The target is a MaoC-like domain protein.

Target sequence: MTSPGLHVANPDGFWLDDLAVGMRFHSPVVLLREEDIIAFAEQFDPQTFHLSVTAARDSFFAGLAASGWHTAALSMKLLAQALPLATGIIGKGVEIEWPSPTRPNDELGVVARIDTITPSKSRPGRGSITVGYQTLNQNGDIRQRARITLIGWRRDVGAQAAAPGAESGEKAIKRGESR

Starting minibinder: MKYYFYSPDLVVIEKNGVRDVFPLFDEDGDVKLTKAEILAAFKAAGEEATEEEAEAILEAVKKAKKKKKKA

Modelled complex:
Amino acid sequence: MTSPGLHVANPDGFWLDDLAVGMRFHSPVVLLREEDIIAFAEQFDPQTFHLSVTAARDSFFAGLAASGWHTAALSMKLLAQALPLATGIIGKGVEIEWPSPTRPNDELGVVARIDTITPSKSRPGRGSITVGYQTLNQNGDIRQRARITLIGWRRDVGAQAAAPGAESGEKAIKRGESR
Amino acid sequence: MKYYFYSPDLVVIEKNGVRDVFPLFDEDGDVKLTKAEILAAFKAAGEEATEEEAEAILEAVKKAKKKKKKA
Repeated sequence: MTSPGLHVANPDGFWLDDLAVGMRFHSPVVLLREEDIIAFAEQFDPQTFHLSVTAARDSFFAGLAASGWHTAALSMKLLAQALPLATGIIGKGVEIEWPSPTRPNDELGVVARIDTITPSKSRPGRGSITVGYQTLNQNGDIRQRARITLIGWRRDVGAQAAAPGAESGEKAIKRGESR
Repeated sequence: MKYYFYSPDLVVIEKNGVRDVFPLFDEDGDVKLTKAEILAAFKAAGEEATEEEAEAILEAVKKAKKKKKKA
């Protein structure tokens, strides 16, 4: 029998039974530009030291810095690219530290490691996964250190094709072609 | 060191019993994996990789690219 309603976001992604404690996942690298820092801050964290190079120079940060929330958003994007779970990244909670300010021209990448996998006793085929991940620039400066708790499913529970109520399942079908 | 492809977009590299998963494409969707990027990724994970190990990964990427075109 199949689990109704489970969305398969990444049909070629990782299921719970594909993971093991200690596996590490590497993201692509993204260049963070000054204009990106300012644009994010204007929308989400409008502090002068995230908006103005001049004002930031005299601030605690001693220069323009990205909002910690900007670093967190970029880190989530990079984590999703590094660890494409079959059912997507479904978080139960996250702990975040910002050990150093993120700067214009940082080339950011994420390295993630599976810390624990805890199968659910009451929900066969489901489990909790804790993932520690760090965001580093090109010089090895740690801009974010985080740990997230995720929900995952085993392949046999989550891989049911074309359930009537699983509308997103149509996007999960991949062709054999690639480029 | 050994490797395998988990998907058309991901390579798994096993070294000293530890599995590392790398993307085949950069943020722009180009195949731009270089020895420098591989070495940097391992260093960021707290590991060292040799130039020979990084080259082996690059050869795996080239092989996967040719296989994807044939499929």

All structures and effects on binding here are a prediction model's best guesses, not measured results.

## Position 19

Does R to K at position 19 give the target a stronger partner? The binder's R19, on its third strand, lies against target M23 and forms a backbone hydrogen bond with target R24.

No, the predicted partner is about equivalent, and the starting design remains the incumbent, the best so far. K19 keeps both interactions, and binder S7 comes to touch target D12. Lysine probably substitutes easily because it is also long and positive, and the hydrogen bond uses only the backbone.

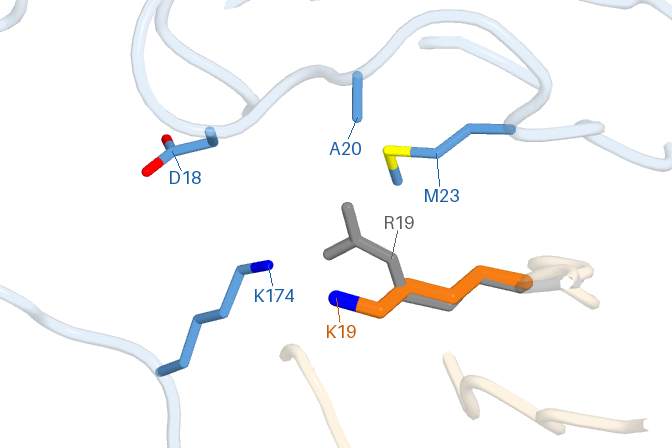
R to K at position 19 near target D18, A20 and M23, with the old side chain gray, the new one orange and target residues blue. These views use one predicted model apiece and draw its polar contacts as dashes; some don't hold up in repeat predictions, and the text doesn't count them.

## Positions 20 and 32

Do D to N at position 20 and K to W at position 32 make a better or a worse binder? On the third strand, binder D20 forms a salt bridge with target R24 and a hydrogen bond with target H26. Binder K32, in a loop, has no lasting contact.

A better binder is predicted, and this mutant becomes the incumbent. The pose shifts: N20 keeps the hydrogen bond but loses the salt bridge, W32 rests on target P28, and binder E27 hydrogen-bonds to target Q81. An aromatic ring against proline is often favorable, but neither mutation can be credited alone.

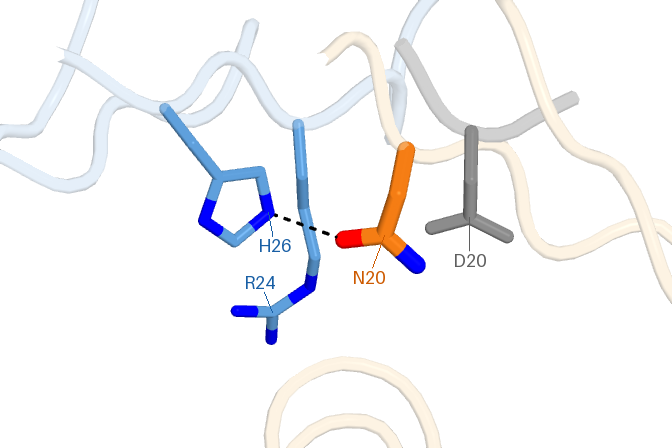
D to N at position 20 beside target R24 and H26, with the old binder laid onto the new pose.

## Position 20

Is the mutant with N to I at position 20 worse at binding than the incumbent? The binder's N20 touches target H26 and hydrogen-bonds to it.

Yes, it is predicted to be far worse, so N20 stays. The mutant cannot be placed reliably on the target. A branched, nonpolar side chain cannot make that hydrogen bond and probably suits this polar spot poorly.

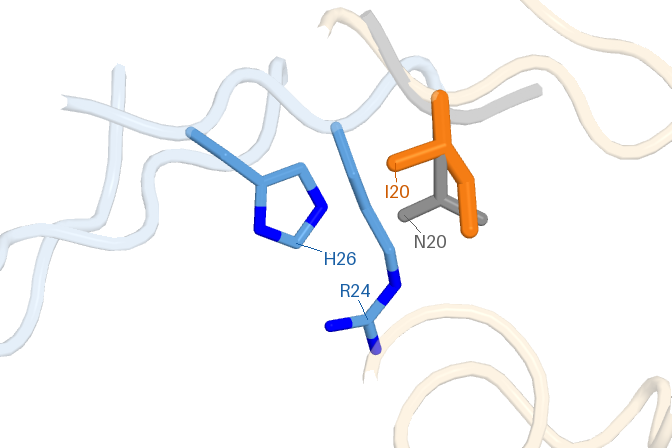
N to I at position 20 beside target R24 and H26, with the mutant laid onto the incumbent's pose.

## Position 10

Does L to I at position 10 improve the fit at the interface? The binder's L10, on the second strand, sits against target F14 and P84.

Yes, predicted binding improves, and I10 joins the incumbent. It keeps F14 but leaves P84, and binder E27 loses its hydrogen bond to target Q81. The contacts do not explain the gain, though isoleucine's preference for strands may help.

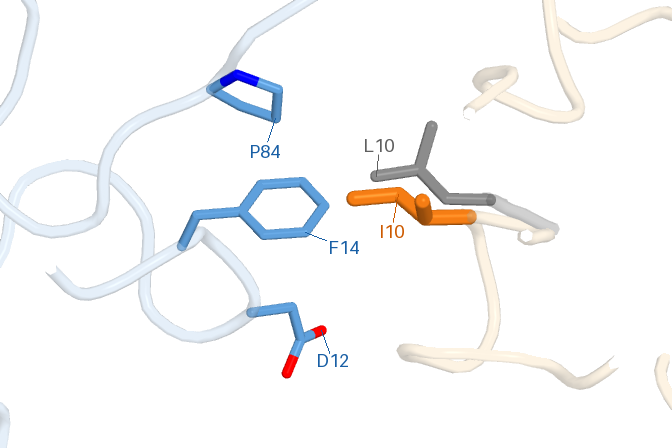
L to I at position 10, with target D12, F14 and P84.

## Position 19 again

How would R to K at position 19 change engagement in the present incumbent? Binder R19 still touches target M23 and pairs with the backbone of target R24.

It leaves modelled engagement about the same, and R19 is retained. K19 again makes both interactions, suggesting that arginine's particular head group adds little here.

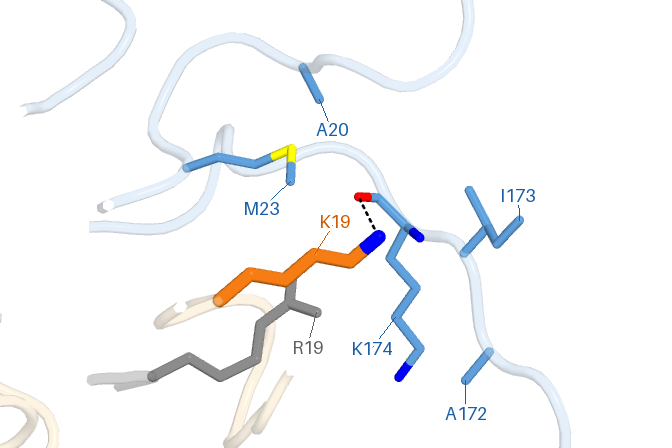
R to K at position 19, with nearby target residues including A20, M23 and K174.

## Positions 8 and 20

Would P to Y at position 8 with N to W at position 20 give the target a stronger partner? The binder's loop residue P8 only grazes target D12. Its N20 hydrogen-bonds to target H26 and, in this comparison, also touches target R24.

No, a far weaker partner is predicted, and neither mutation is kept. No dependable bound arrangement emerges. Tryptophan may crowd the polar site, or losing proline may loosen the loop, but the effects cannot be separated.

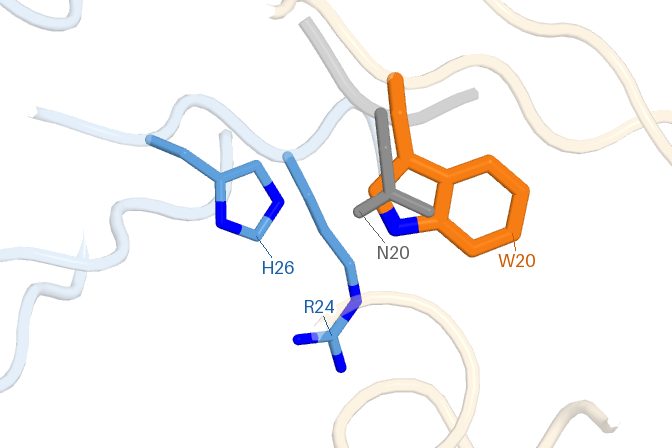
N to W at position 20 beside target R24 and H26, with the mutant laid onto the incumbent's pose.

## Position 49

Does A to I at position 49 turn this into a better or a worse binder? A49 lies in a binder loop and makes no consistent contact with the target.

Neither; predicted binding stays comparable, and A49 remains. I49 does not engage the target either, so its extra hydrophobic surface probably adds nothing to the interface.

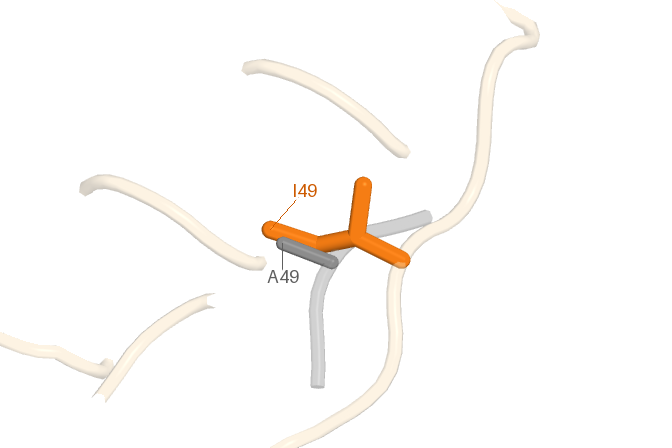
A to I at position 49, with no target residue near enough to draw.

## Positions 6 and 20

Is the mutant with Y to K at position 6 and N to Q at position 20 worse at binding? Binder Y6, on the first strand, nestles against target G13, F14 and D18, hydrogen-bonding to the G13 backbone and to D18. Binder N20 touches target R24 and hydrogen-bonds to H26.

Yes, it is computed to be worse, and the incumbent stands. K6 touches F14, bonds to the target's D12 and G13 backbones and forms a salt bridge with D18, but sits close to the positive target R155. Q20 touches R24 and keeps the H26 hydrogen bond, though it no longer packs against that residue. Charge repulsion and the missing aromatic ring may outweigh the salt bridge, and the longer Q20 may share the blame.

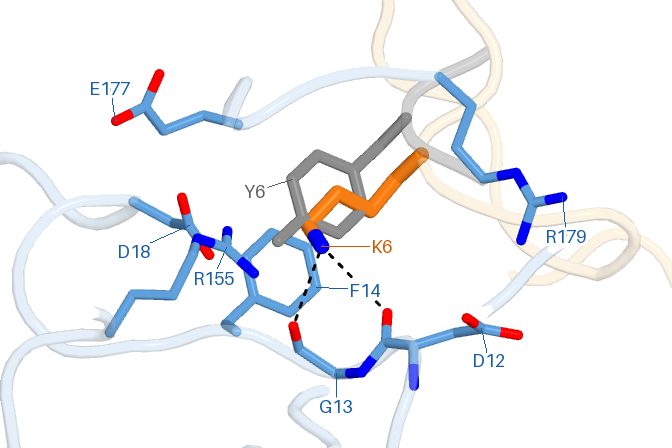
Y to K at position 6, with target residues including D12, G13, F14, D18 and R155.

## Position 21

Does V to Y at position 21 improve complementarity? Binder V21, in the middle of the third strand, contacts target F14 and F25, while its backbone hydrogen-bonds to those of target R24 and H26.

No, predicted binding worsens greatly, and V21 stays. Y21 keeps those interactions and reaches target M23, but binder R19 loses its backbone bond to R24, and binder Y6 no longer packs against target G13. The larger ring probably wedges neighboring parts of the interface apart.

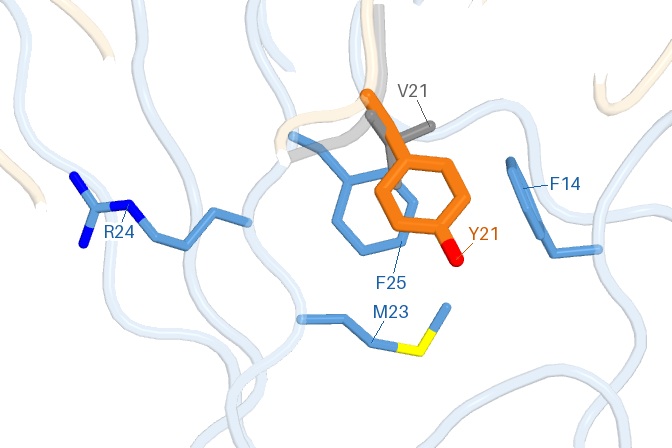
V to Y at position 21, with target F14, M23, R24 and F25.

## Position 25

How would F to W at position 25 change engagement with the target? The binder's own F25, in a loop, just brushes target P28.

It weakens predicted engagement, so the mutation is dropped. W25 lies more fully against P28, which does not explain the loss. The loop may simply accommodate the larger ring poorly.

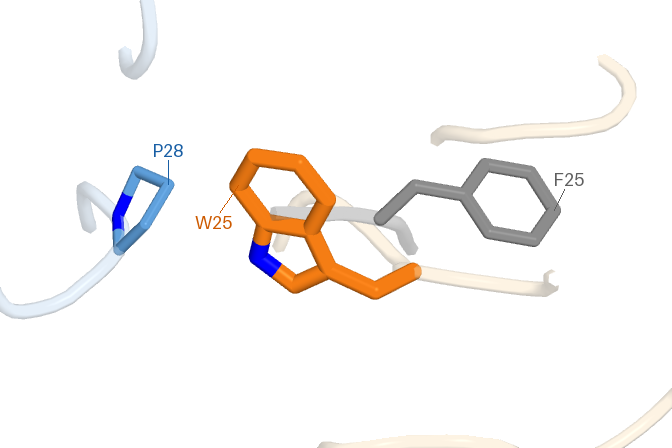
F to W at binder position 25, beside target P28.

## Position 31

Does V to P at position 31 give the target a stronger partner than the incumbent? V31 is a binder loop residue with no persistent target contact.

Yes, a stronger partner is predicted, and P31 is carried forward. It makes no persistent contact either, so any benefit is presumably indirect. Proline restricts the backbone and may steady the loop that presents binder W32 to the target.

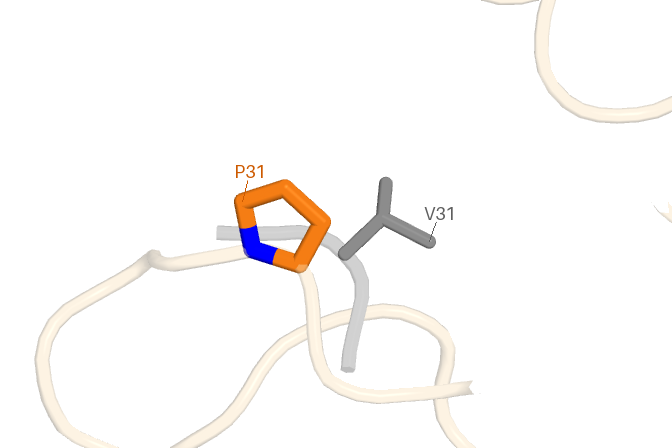
V to P at position 31, with no target residue within drawing range.

## Positions 6 and 7

Do Y to R at position 6 and S to K at position 7 make the binder better or worse? Binder Y6 rests on target G13, F14 and D18, hydrogen-bonding to the G13 backbone, D18 and now R155. Its strand neighbor S7 touches target D12.

A worse binder is expected, and both mutations are discarded. R6 forms a salt bridge with D18 but brings positive charge close to R155, while K7 still touches D12. Nearby packing rearranges, with binder I10 trading target F14 for P84. As with K6, repulsion and the lost ring are plausible causes, though position 6 is again not changed alone.

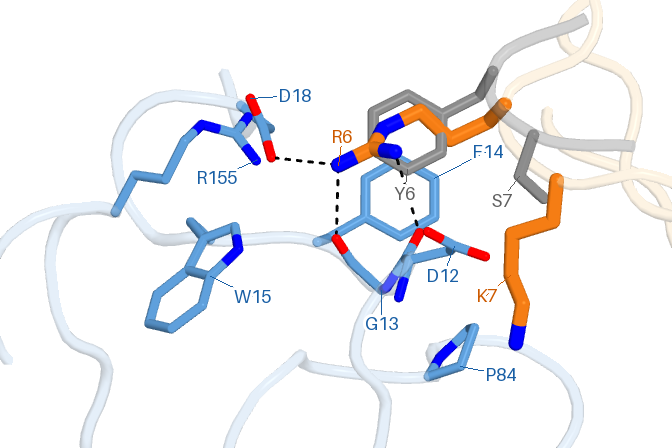
Y to R at position 6 and S to K at position 7, with target residues including D12, F14, D18 and R155.

## Position 25 again

Is the mutant with F to K at position 25 worse at binding than the incumbent? Binder F25 makes only glancing contact with target P28.

No, it is predicted to be roughly equivalent, and F25 stays. K25 likewise skims P28, and binder E27 regains its hydrogen bond to target Q81. An aromatic ring seems unnecessary here, and flexible lysine may fit where bulky tryptophan does not.

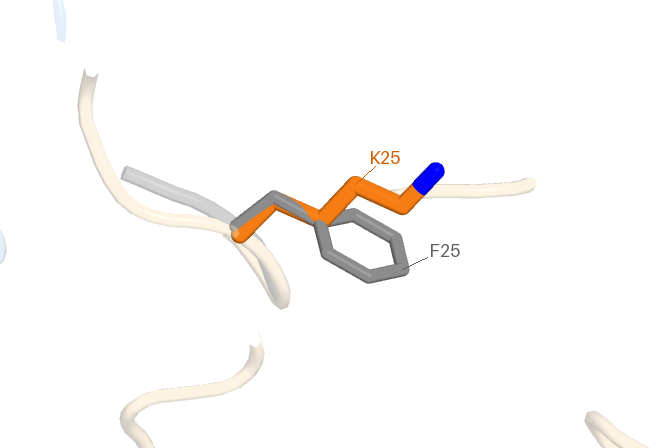
F to K at binder position 25, with no target residue close enough to show.

## Positions 20 and 32 again

Do N to Q at position 20 and W to T at position 32 improve the fit? Binder N20 touches and hydrogen-bonds to target H26, while binder W32 covers target S27 and P28.

No, modelled binding worsens, and the incumbent is unchanged. Q20 keeps the hydrogen bond and touches target R24, but T32 hardly reaches P28. Binder P23 gains contact with H26 and S27, while binder A41 loses H26. Removing the broad ring is a plausible cost, though both mutants carrying Q20 fare worse, so glutamine may contribute.

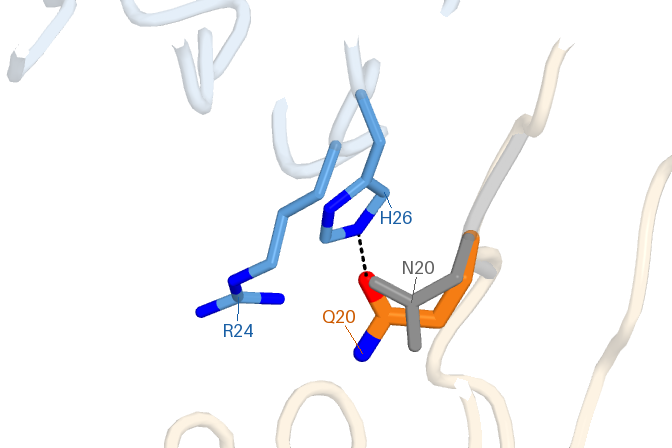
N to Q at position 20, beside target R24 and H26.

## Position 23

How would P to L at position 23 change the binder's engagement? Binder P23, on the third strand, sits against target P28.

It weakens computed engagement, and P23 is kept. L23 holds on to P28 and also reaches target Q81, so the contacts do not account for the decline. Proline's rigidity may help shape the end of this strand.

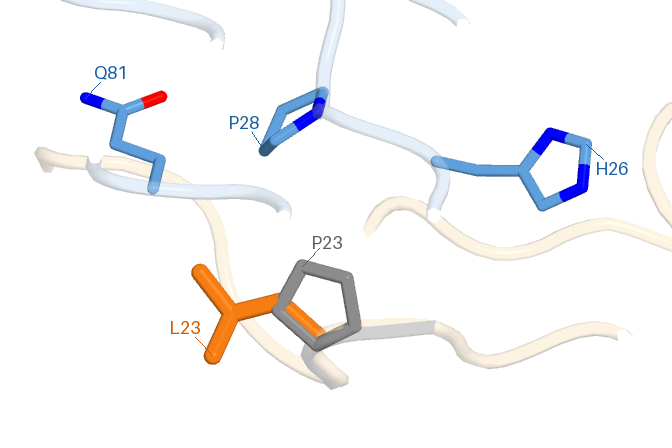
P to L at position 23, with target H26, P28 and Q81.

## Which design comes out best?

The last incumbent carries L to I at position 10, D to N at position 20, V to P at position 31 and K to W at position 32. It is predicted to bind far better than the start, with a confidently modelled interface.

Its sequence is: MKYYFYSPDIVVIEKNGVRNVFPLFDEDGDPWLTKAEILAAFKAAGEEATEEEAEAILEAVKKAKKKKKKA

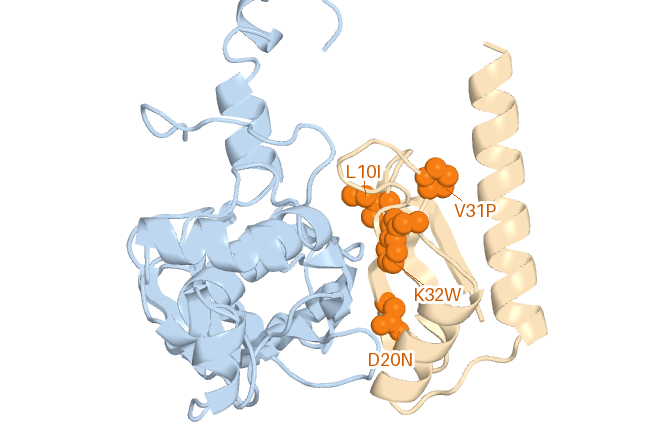
The final complex, with the target pale blue, the binder pale orange and side chains that differ from the start as orange spheres.

## What does this target want from a binder?

The predictions favor a strand that pairs with the backbone of target R24 and H26 through binder positions 19 and 21. Arginine or lysine serves at 19, a compact hydrophobic valine at 21, and proline at 23. At 20 they favor a short polar side chain, such as asparagine, that hydrogen-bonds to target H26.

Around target F14, the favored design places isoleucine at 10 and tyrosine at 6, which bonds to target G13, D18 and R155 without adding charge. Tryptophan at 32 covers target S27 and P28, perhaps steadied by proline at 31. Binder F22 and A41 add packing on target H26, and binder E27 forms a salt bridge with target K77.

The predictions argue most strongly against isoleucine at 20 and a large ring at 21, and also against leucine at 23 and tryptophan at 25. Less certainly, since the evidence comes from paired mutations, they disfavor positive charge at 6, larger side chains at 20 and a small one at 32. Overall, they favor preserving the fit of the paired strands over adding bulk to reach more of the target.